Mutations in a nanobody against 4-phosphopantetheinyl transferase

Target, 4-phosphopantetheinyl transferase from Actinomycetes: MGVSSARRPENSLITVIMRAGSLVPVDETTCQVWWAAPGLARSWHEELLTPAESDRMIRFRRQEDRNRLVVGNALLRLTVAQALGCPVEQVDIGRSCPDCQKPHGKPTVVGHDLHVSVSHSGNRIAVAITRVAEVGVDVEQVDPRTPIAELLANVLSPGEAAEDMDFHTRWARKEAVLKATGLGLRTRMSKLTLGPTGLVAFTGRPDLVGSCSLHDLKPGPGYAAAVAVLTDQPVTVAEHDGSWLLDRGDDA

Starting nanobody, numbered sequentially along the chain: DVQLVESGGGLVQPGGSLRLSCAASGRTLDTRGIGWFRQAPGKAREFVVAISTDDSIIDAVSLEGRFTISRDNAKNTVYLQINSLRPEDTAVYYCASSETTSSYAFFVPQLYDYWGQGTLVTVSS

The predicted pose of the binder on its target:
């Protein structure tokens, strides 16, 4: 038992020291969600970027924005590398967009049956990874200025009432579903109906009802987050602190 | 500070097209949501279309897809393509940028922090 009983064992100093010999396997029933923050950025993470990502990073004027891009891409590659048990240099991430053919679409793990999704907002970065099925993750920072009543017209389906679900929770859940499908925000959120336990209706995609496993995440105060996996099978969601993946053990 | 400058407005015939530009300084446009709004004489400012940091596009349903947004990150510029112009599209068009990193911010002017001065589009009858 660790001296600080408040820390989870997977995030302890002992876990960090032993990480080289200990993989967190992604089995056929689990969806993992790995969390990080932009403040974890280190120079060696920049070495993991593609030339296109590096070029984009250089154009950012704020360090916070650079850090978010760097940590998000690094965490994605590191979670894939540990899931595959391979050097991170061998991880190949595809990003073809179905709408515009630009390299910014839903990430894919080239050559492997492994599904991923990335989201970030404010001081939170999430990477979902699973072998189960297509996955979408969404995290949203709560903005205290949010004019909820004005937003509801774009979000609620006819089968939904505003008071049945917190707005940011509803948004994160619908975003997670849309990301899992690859449809993104070009699909109106009012086409999706959420019930207490998940997706109840999806206009134009009734095939997804009963084939979408939807779970709330625990991003901490001031955020809402959810993950969706497109399966009719039970899914176990495991959330992990990604800080140890981002730490070589030599930060000096 | 962030500065947004719209250009490309002018007089057009019904059924015509225009391309508006929004050039930014002080901020890279692809790190936040960018939206276009419009304000017709005597009317409230109205959402037209937005583009997220991952190039997802959200448009106003009432505008029937006639308004298309695109982004050129190398030029730090966002474009609004307006097609099949109608007299009711006559308005001052504004681009705007938000400090929030949350995707729901795109729909509402209250969550946009920086605004251009606008460019006038007039559709003759």
């Amino acid at each position: 038992m660790g001296v600080s009983s408040a820390r989870r064992p997977e995030n302890s100093l002992i876990t960090v020291i032993m990480r080289a010999g200990s993989l967190v396997p992604v089995d056929e029933t689990t969806c993992q969600v790995w969390w990080a923050a932009p403040g974890l950025a280190r120079s060696w993470h920049e070495e993991l970027l593609t030339p296109a990502e590096s070029d984009r990073m250089i154009r950012f004027r704020r360090q916070e924005d650079r850090n978010r891009l760097v940590v998000g891409n690094a965490l994605l590659r590191l979670t894939v590398a540990q899931a595959l048990g391979c050097p991170v240099e061998q991880v190949d991430i595809g990003r073809s967009c179905p709408d515009c053919q630009k390299p910014h679409g839903k990430p894919t793990v080239v050559g492997h049956d492994l599904h991923v999704s990335v989201s970030h907002s404010g001081n939170r970065i999430a990477v979902a990874i699973t072998r189960v099925a297509e996955v979408g993750v969404d995290v949203e920072q709560v903005d205290p200025r949010t004019p909820i009543a004005e937003l509801l017209a774009n979000v609620l389906s006819p089968g939904e009432a505003a008071e049945d679900m917190d707005f940011h929770t509803r948004w994160a859940r619908k975003e997670a579903v849309l990301k899992a499908t690859g449809l993104g925000l070009r699909t109106r959120m009012s086409k999706l109906t959420l019930g207490p336990t998940g997706l109840v209706a999806f206009t134009g995609r009734p095939d997804l009802v009963g084939s979408c496993s939807l779970h709330d995440l625990k991003p901490g105060p001031g955020y809402a987050a959810a993950v969706a996996v497109l399966t009719d099978q039970p899914v176990t969601v495991a959330e992990h602190d990604g800080s140890w993946l981002l730490d070589r053990g030599d930060d000096a | 500070d962030v500065q947004l400058v719209e250009s490309g407005g002018g007089l057009v015939q019904p059924g015509g097209s225009l391309r508006l530009s929004c050039a930014a300084s002080g901020r890279t446009l692809d790190t936040r949501g960018i939206g276009w709004f419009r304000q017709a004489p005597g009317k409230a400012r109205e959402f037209v279309v937005a583009i997220s940091t991952d190039d997802s596009i959200i448009d106003a349903v009432s505008l029937e897809g006639r308004f298309t947004i695109s982004r050129d990150n190398a030029k730090n510029t966002v474009y609004l393509q307006i097609n099949s112009l109608r007299p009711e599209d006559t308005a001052v068009y504004y681009c705007a940028s938000s400090e929030t990193t949350s995707s729901y911010a795109f729909f509402v002017p209250q969550l946009y922090d920086y605004w251009g001065q606008g460019t006038l589009v007039t559709v003759s009858s």

All structures and outcomes described here were predicted by computation, and none was verified by measurement.

1. The S103Q/Y104F variant was predicted to bind far worse than the starting design, which remained the current lead. In the binder's CDR3, S103 had hydrogen-bonded to target E140 and W171. Its neighbor Y104 had nestled among target T146, F167, H168 and W171, with hydrogen bonds to H168 and the backbone of Q141 and D143. The variant could not be placed reliably on the target, so the missing tyrosine hydroxyl and the bulkier glutamine were only plausible causes.

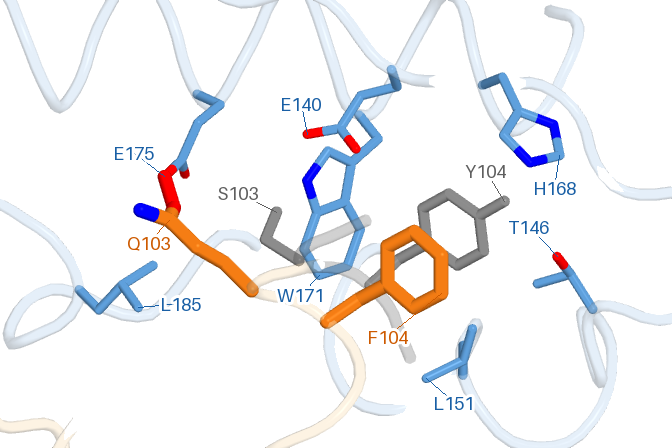
S103Q and Y104F near target E140, H168 and W171, with old side chains in gray, new ones in orange and target residues in blue. Here and below, any dashes link polar atoms that lie close in one sampled model; only those that persist from model to model count as bonds in the text.

2. Taken as a pair, D30N/F106R appeared to disfavor binding strongly in the model. In CDR1, D30 had formed salt bridges with target R56 and R59, whereas the neutral asparagine only grazed R56. In CDR3, arginine traded the packing of F106 against target L185 for a salt bridge with target E175, and binder I58 also left L185. The new ion pair apparently could not repay these losses.

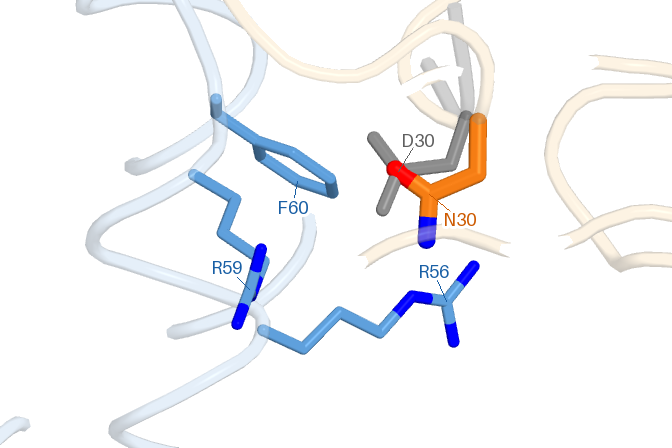
D30N beside target R56, R59 and F60.

3. The T53Y/T101V variant's predicted affinity decreased sharply. In CDR2, T53 had scarcely reached target R56, while tyrosine bonded to it through the backbone, rested on target F60 and hydrogen-bonded to target H120. In CDR3, however, valine lost the hydrogen bonds that T101 had made to target S121 and the G122 backbone. Valine resembles threonine in shape but has no hydroxyl, which suggested a need for polarity here, although the large tyrosine may also have carried a cost.

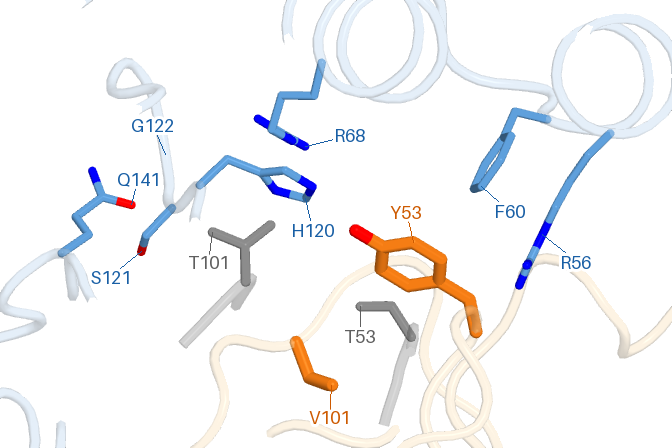
T53Y and T101V with target R56, F60, H120, S121 and G122.

4. For R27P/D59N, computed affinity diminished versus the current lead. Proline removed a CDR1 positive charge from the vicinity of target R62 and lay against target R61. In CDR2, D59 had held target R188 through a salt bridge and a backbone hydrogen bond, but asparagine kept only a glancing contact. Neutralizing an aspartate opposite an arginine seemed the likelier source of the loss.

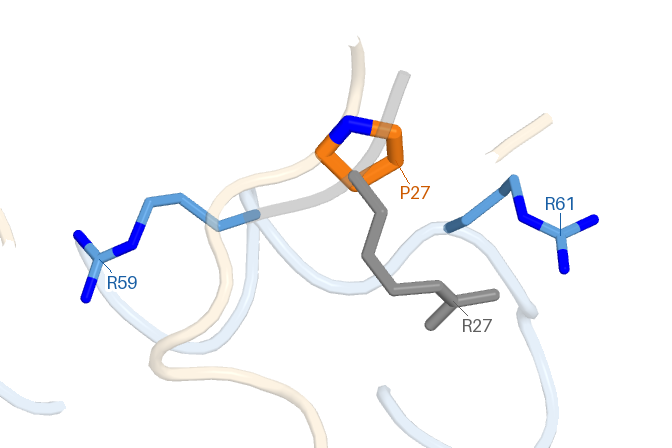
R27P near target R59 and R61, with the old binder laid onto the new pose.

5. With S103I/Y104A/L111Y, modelled binding weakened. Isoleucine touched target W171 but could not reproduce the serine's hydrogen bonds, and alanine was too short to fill the site of binder Y104. Farther along CDR3, L111 had spanned target R145, T146 and P147, whereas tyrosine packed and hydrogen-bonded only with R145. New contacts elsewhere, including binder I58 against target W171, apparently did not compensate.

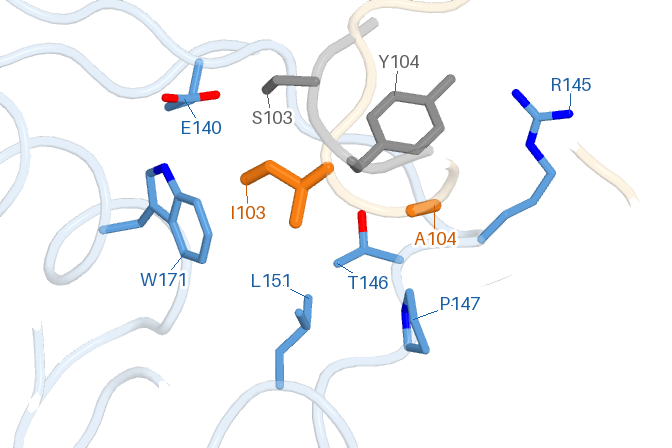
S103I and Y104A near target E140, T146 and W171, with the old binder superimposed on the new pose.

6. When R32L/S102N/V108T was made, binding was predicted to be poorer. In CDR1, leucine removed the charge of R32 from near target R62 and R68, but also its salt bridge with target D65. In CDR3, N102 kept the serine's hydrogen bonds to target S121 and the Q141 backbone and added packing against Q141. Binder V108 had touched target P147 and L151, while the more polar threonine retained only P147. The lost contacts thus pointed toward positions 32 and 108.

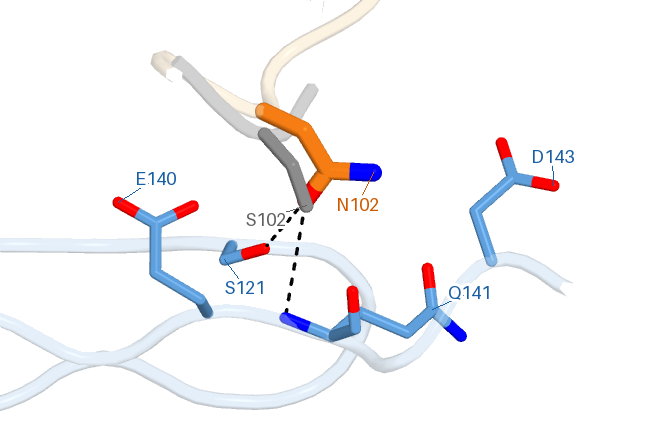
S102N among target S121, E140, Q141 and D143.

7. The V108Q/L111P variant bound much worse in the model. Glutamine stayed against target P147 and gained a hydrogen bond to E150, but gave up L151. Proline kept none of the leucine's contacts with target R145, T146 and P147, and the binder shifted on the target. Because proline restricts the backbone, it may have reshaped CDR3 as well as removing a packing surface.

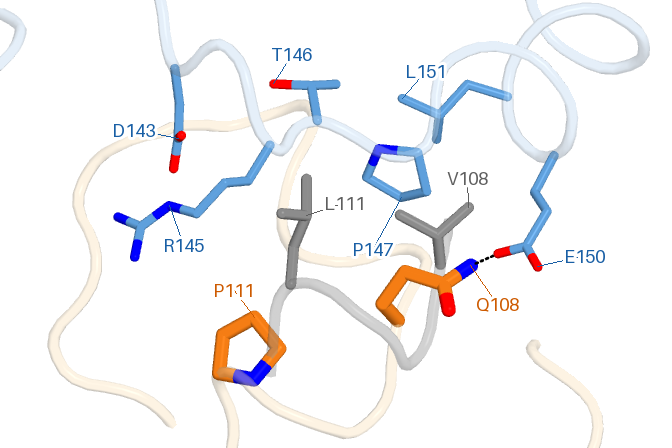
V108Q and L111P with target R145, T146, P147, E150 and L151.

8. Taken together, R27S/S102N/L111F appeared to favor binding in the prediction, and this variant became the current lead. Serine made no lasting contact but removed a like charge near target R62. N102 again added packing against target Q141, and F111 lay against target D143 and R145 in place of the leucine's contacts with R145 to P147. Binder T53 and V61 gained backbone hydrogen bonds to target R56 and N154, respectively, while binder R32 lost its salt bridge. No single mutation could be credited, particularly as S102N had also been part of a weaker variant.

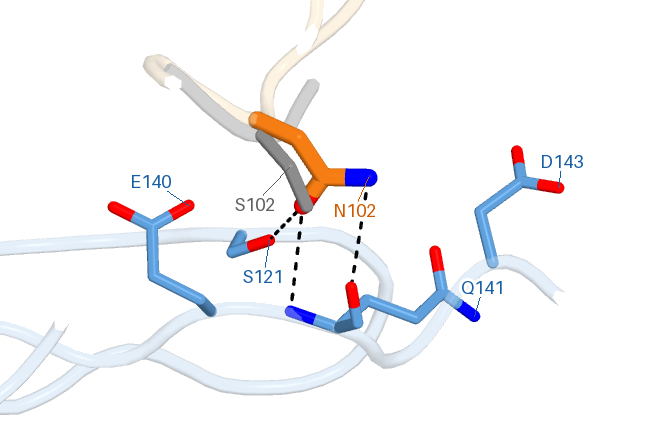
S102N beside target S121 and Q141, with E140 and D143 also drawn.

9. The I57T/A105L variant's predicted affinity increased, and both mutations were carried forward with the previous three as the current lead. In CDR2, I57 had packed against target R186 and shared a backbone hydrogen bond with it, whereas threonine bonded to the backbone of target L185. In CDR3, A105 had made no steady contact, but the longer leucine reached target D143. Either the new polar bond or the added packing could have supplied the gain.

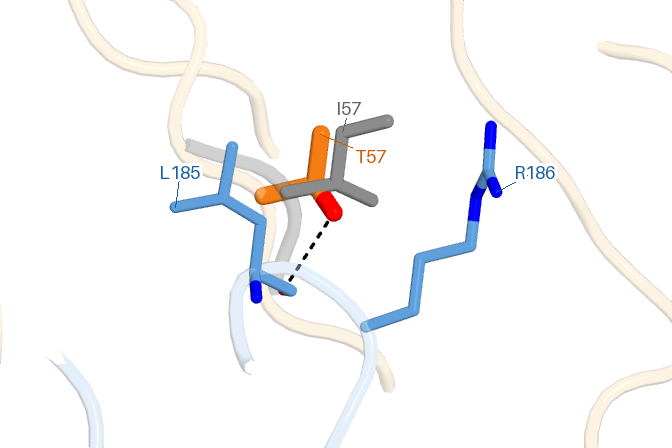
I57T next to target L185 and R186.

10. For D59I/L105F/F107Y, computed affinity fell far below that of the current lead. Isoleucine abolished the salt bridge from binder D59 to target R188. The CDR3 mutations kept their partners, with F105 on target D143 and Y107 on target L151, N154 and W171. However, hydrogen bonds from binder V61 to target N154 and from binder Y104 to target D143 disappeared. The lost charge echoed variant 4, though the larger side chains may also have disturbed their neighbors.

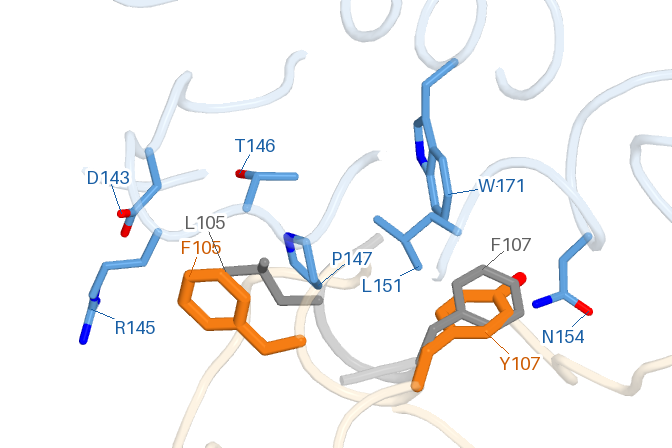
L105F and F107Y with target D143, L151, N154 and W171.

11. With S27W/D54N/Y104A, predicted binding weakened greatly. Tryptophan settled against target R61, which serine had only brushed, and CDR2 position 54 remained marginal to target R56 and H104. Alanine kept only target W171 from the tyrosine's extensive packing and none of its hydrogen bonds. The emptied aromatic site was the most plausible explanation.

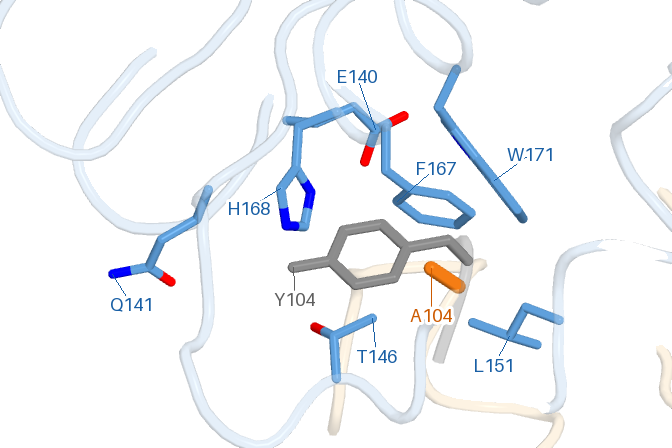
Y104A amid target E140, T146, F167, H168 and W171.

12. When Y104A/L105F/F107I was made, binding was expected to be poorer. A104 again touched only target W171, while F105 extended from target D143 across R145, T146 and P147. I107 lay against target E150 and L151, losing the phenylalanine's contacts with N154 and W171, and the binder moved. The broader packing of F105 may have offset part of the damage, but the shift made individual contributions hard to separate.

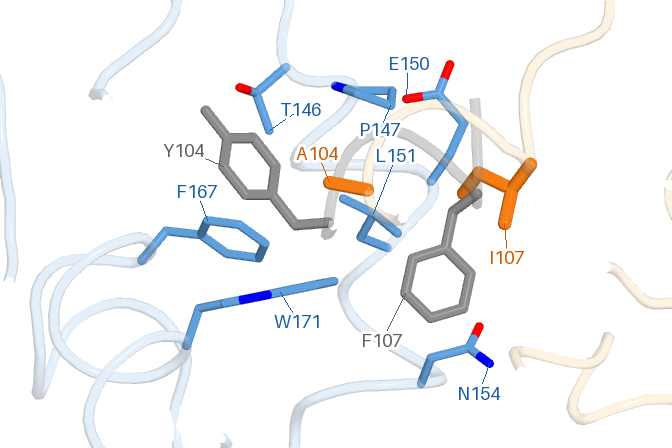
Y104A and F107I with target E150, L151, N154, F167 and W171.

13. The N102L/Y104W/F111M variant was computed to bind far worse. Leucine lost the asparagine's hydrogen bond to target S121 and its packing against Q141. Tryptophan contacted target D143, T146 and W171 without making the tyrosine's hydrogen bonds, and methionine left target D143 and R145. Binder T101 and S103 also lost bonds to target G122 and E140, respectively. Hydrophobic bulk seemed a poor substitute for this polar network.

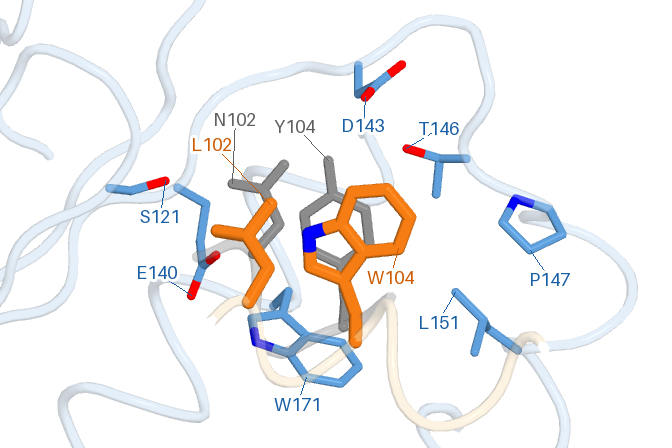
N102L and Y104W near target S121, E140, D143, T146 and W171.

14. Taken as a pair, N102E/F111L appeared to disfavor modelled binding heavily, and the current lead stood. Glutamate retained the hydrogen bond to target S121 but brought a negative charge close to target E140. Leucine, restored at binder position 111, touched only target R145, and the binder shifted. Since the starting design had accommodated that leucine, repulsion between the carboxylates was the stronger suspect.

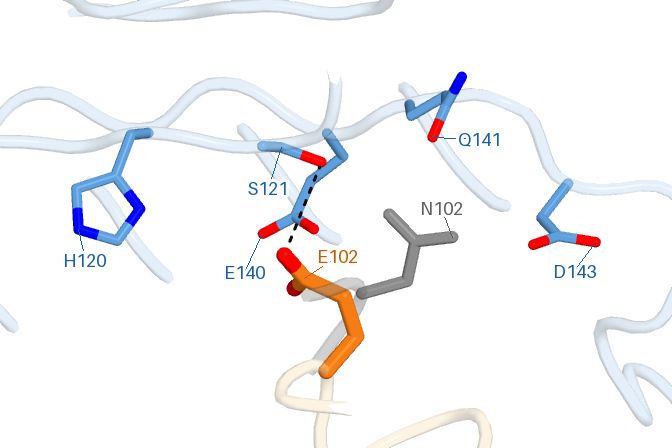
N102E with target H120, S121, E140, Q141 and D143.

The best design overall was variant 9, which carried R27S/I57T/S102N/A105L/L111F. It had a confidently modelled interface and was predicted to bind better than the starting nanobody.

Final sequence: DVQLVESGGGLVQPGGSLRLSCAASGSTLDTRGIGWFRQAPGKAREFVVAISTDDSTIDAVSLEGRFTISRDNAKNTVYLQINSLRPEDTAVYYCASSETTNSYLFFVPQFYDYWGQGTLVTVSS

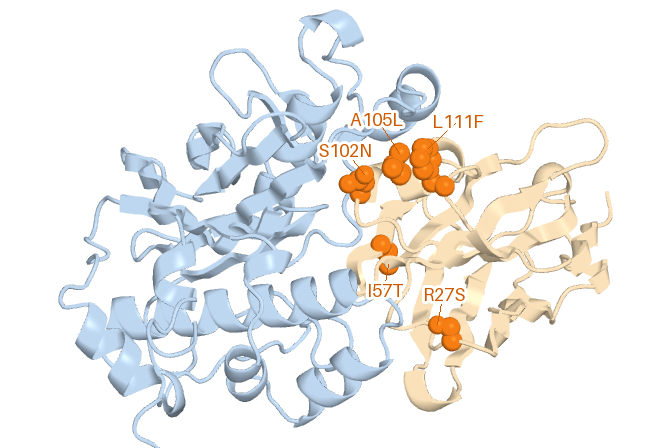
The final complex, with the target in pale blue, the binder in pale orange and the side chains that differ from the start as orange spheres.

Every variant combined mutations, so the preferences of individual positions remained inferences. The predictions favored an interface centered on the binder's CDR3, with tyrosine at 104 both packing and hydrogen-bonding in the site lined by target T146, F167, H168 and W171. Beside it, they favored compact, neutral polar residues: binder T101, N102 and S103, facing target G122, S121 and E140. Hydrophobic side chains at binder positions 105, 107, 108 and 111 covered the target surface between D143 and N154.

Outside CDR3, the predictions favored aspartates at binder positions 30 and 59, opposite target R59 and R188, and were compatible with small polar residues at 27 and 57. They disfavored variants that neutralized those aspartates, replaced binder Y104, removed hydrogen-bonding groups from 101 to 103, placed an acid near target E140, or put polar residues at 108 or proline at 111. Extra contacts elsewhere did not rescue predicted binding in any such variant.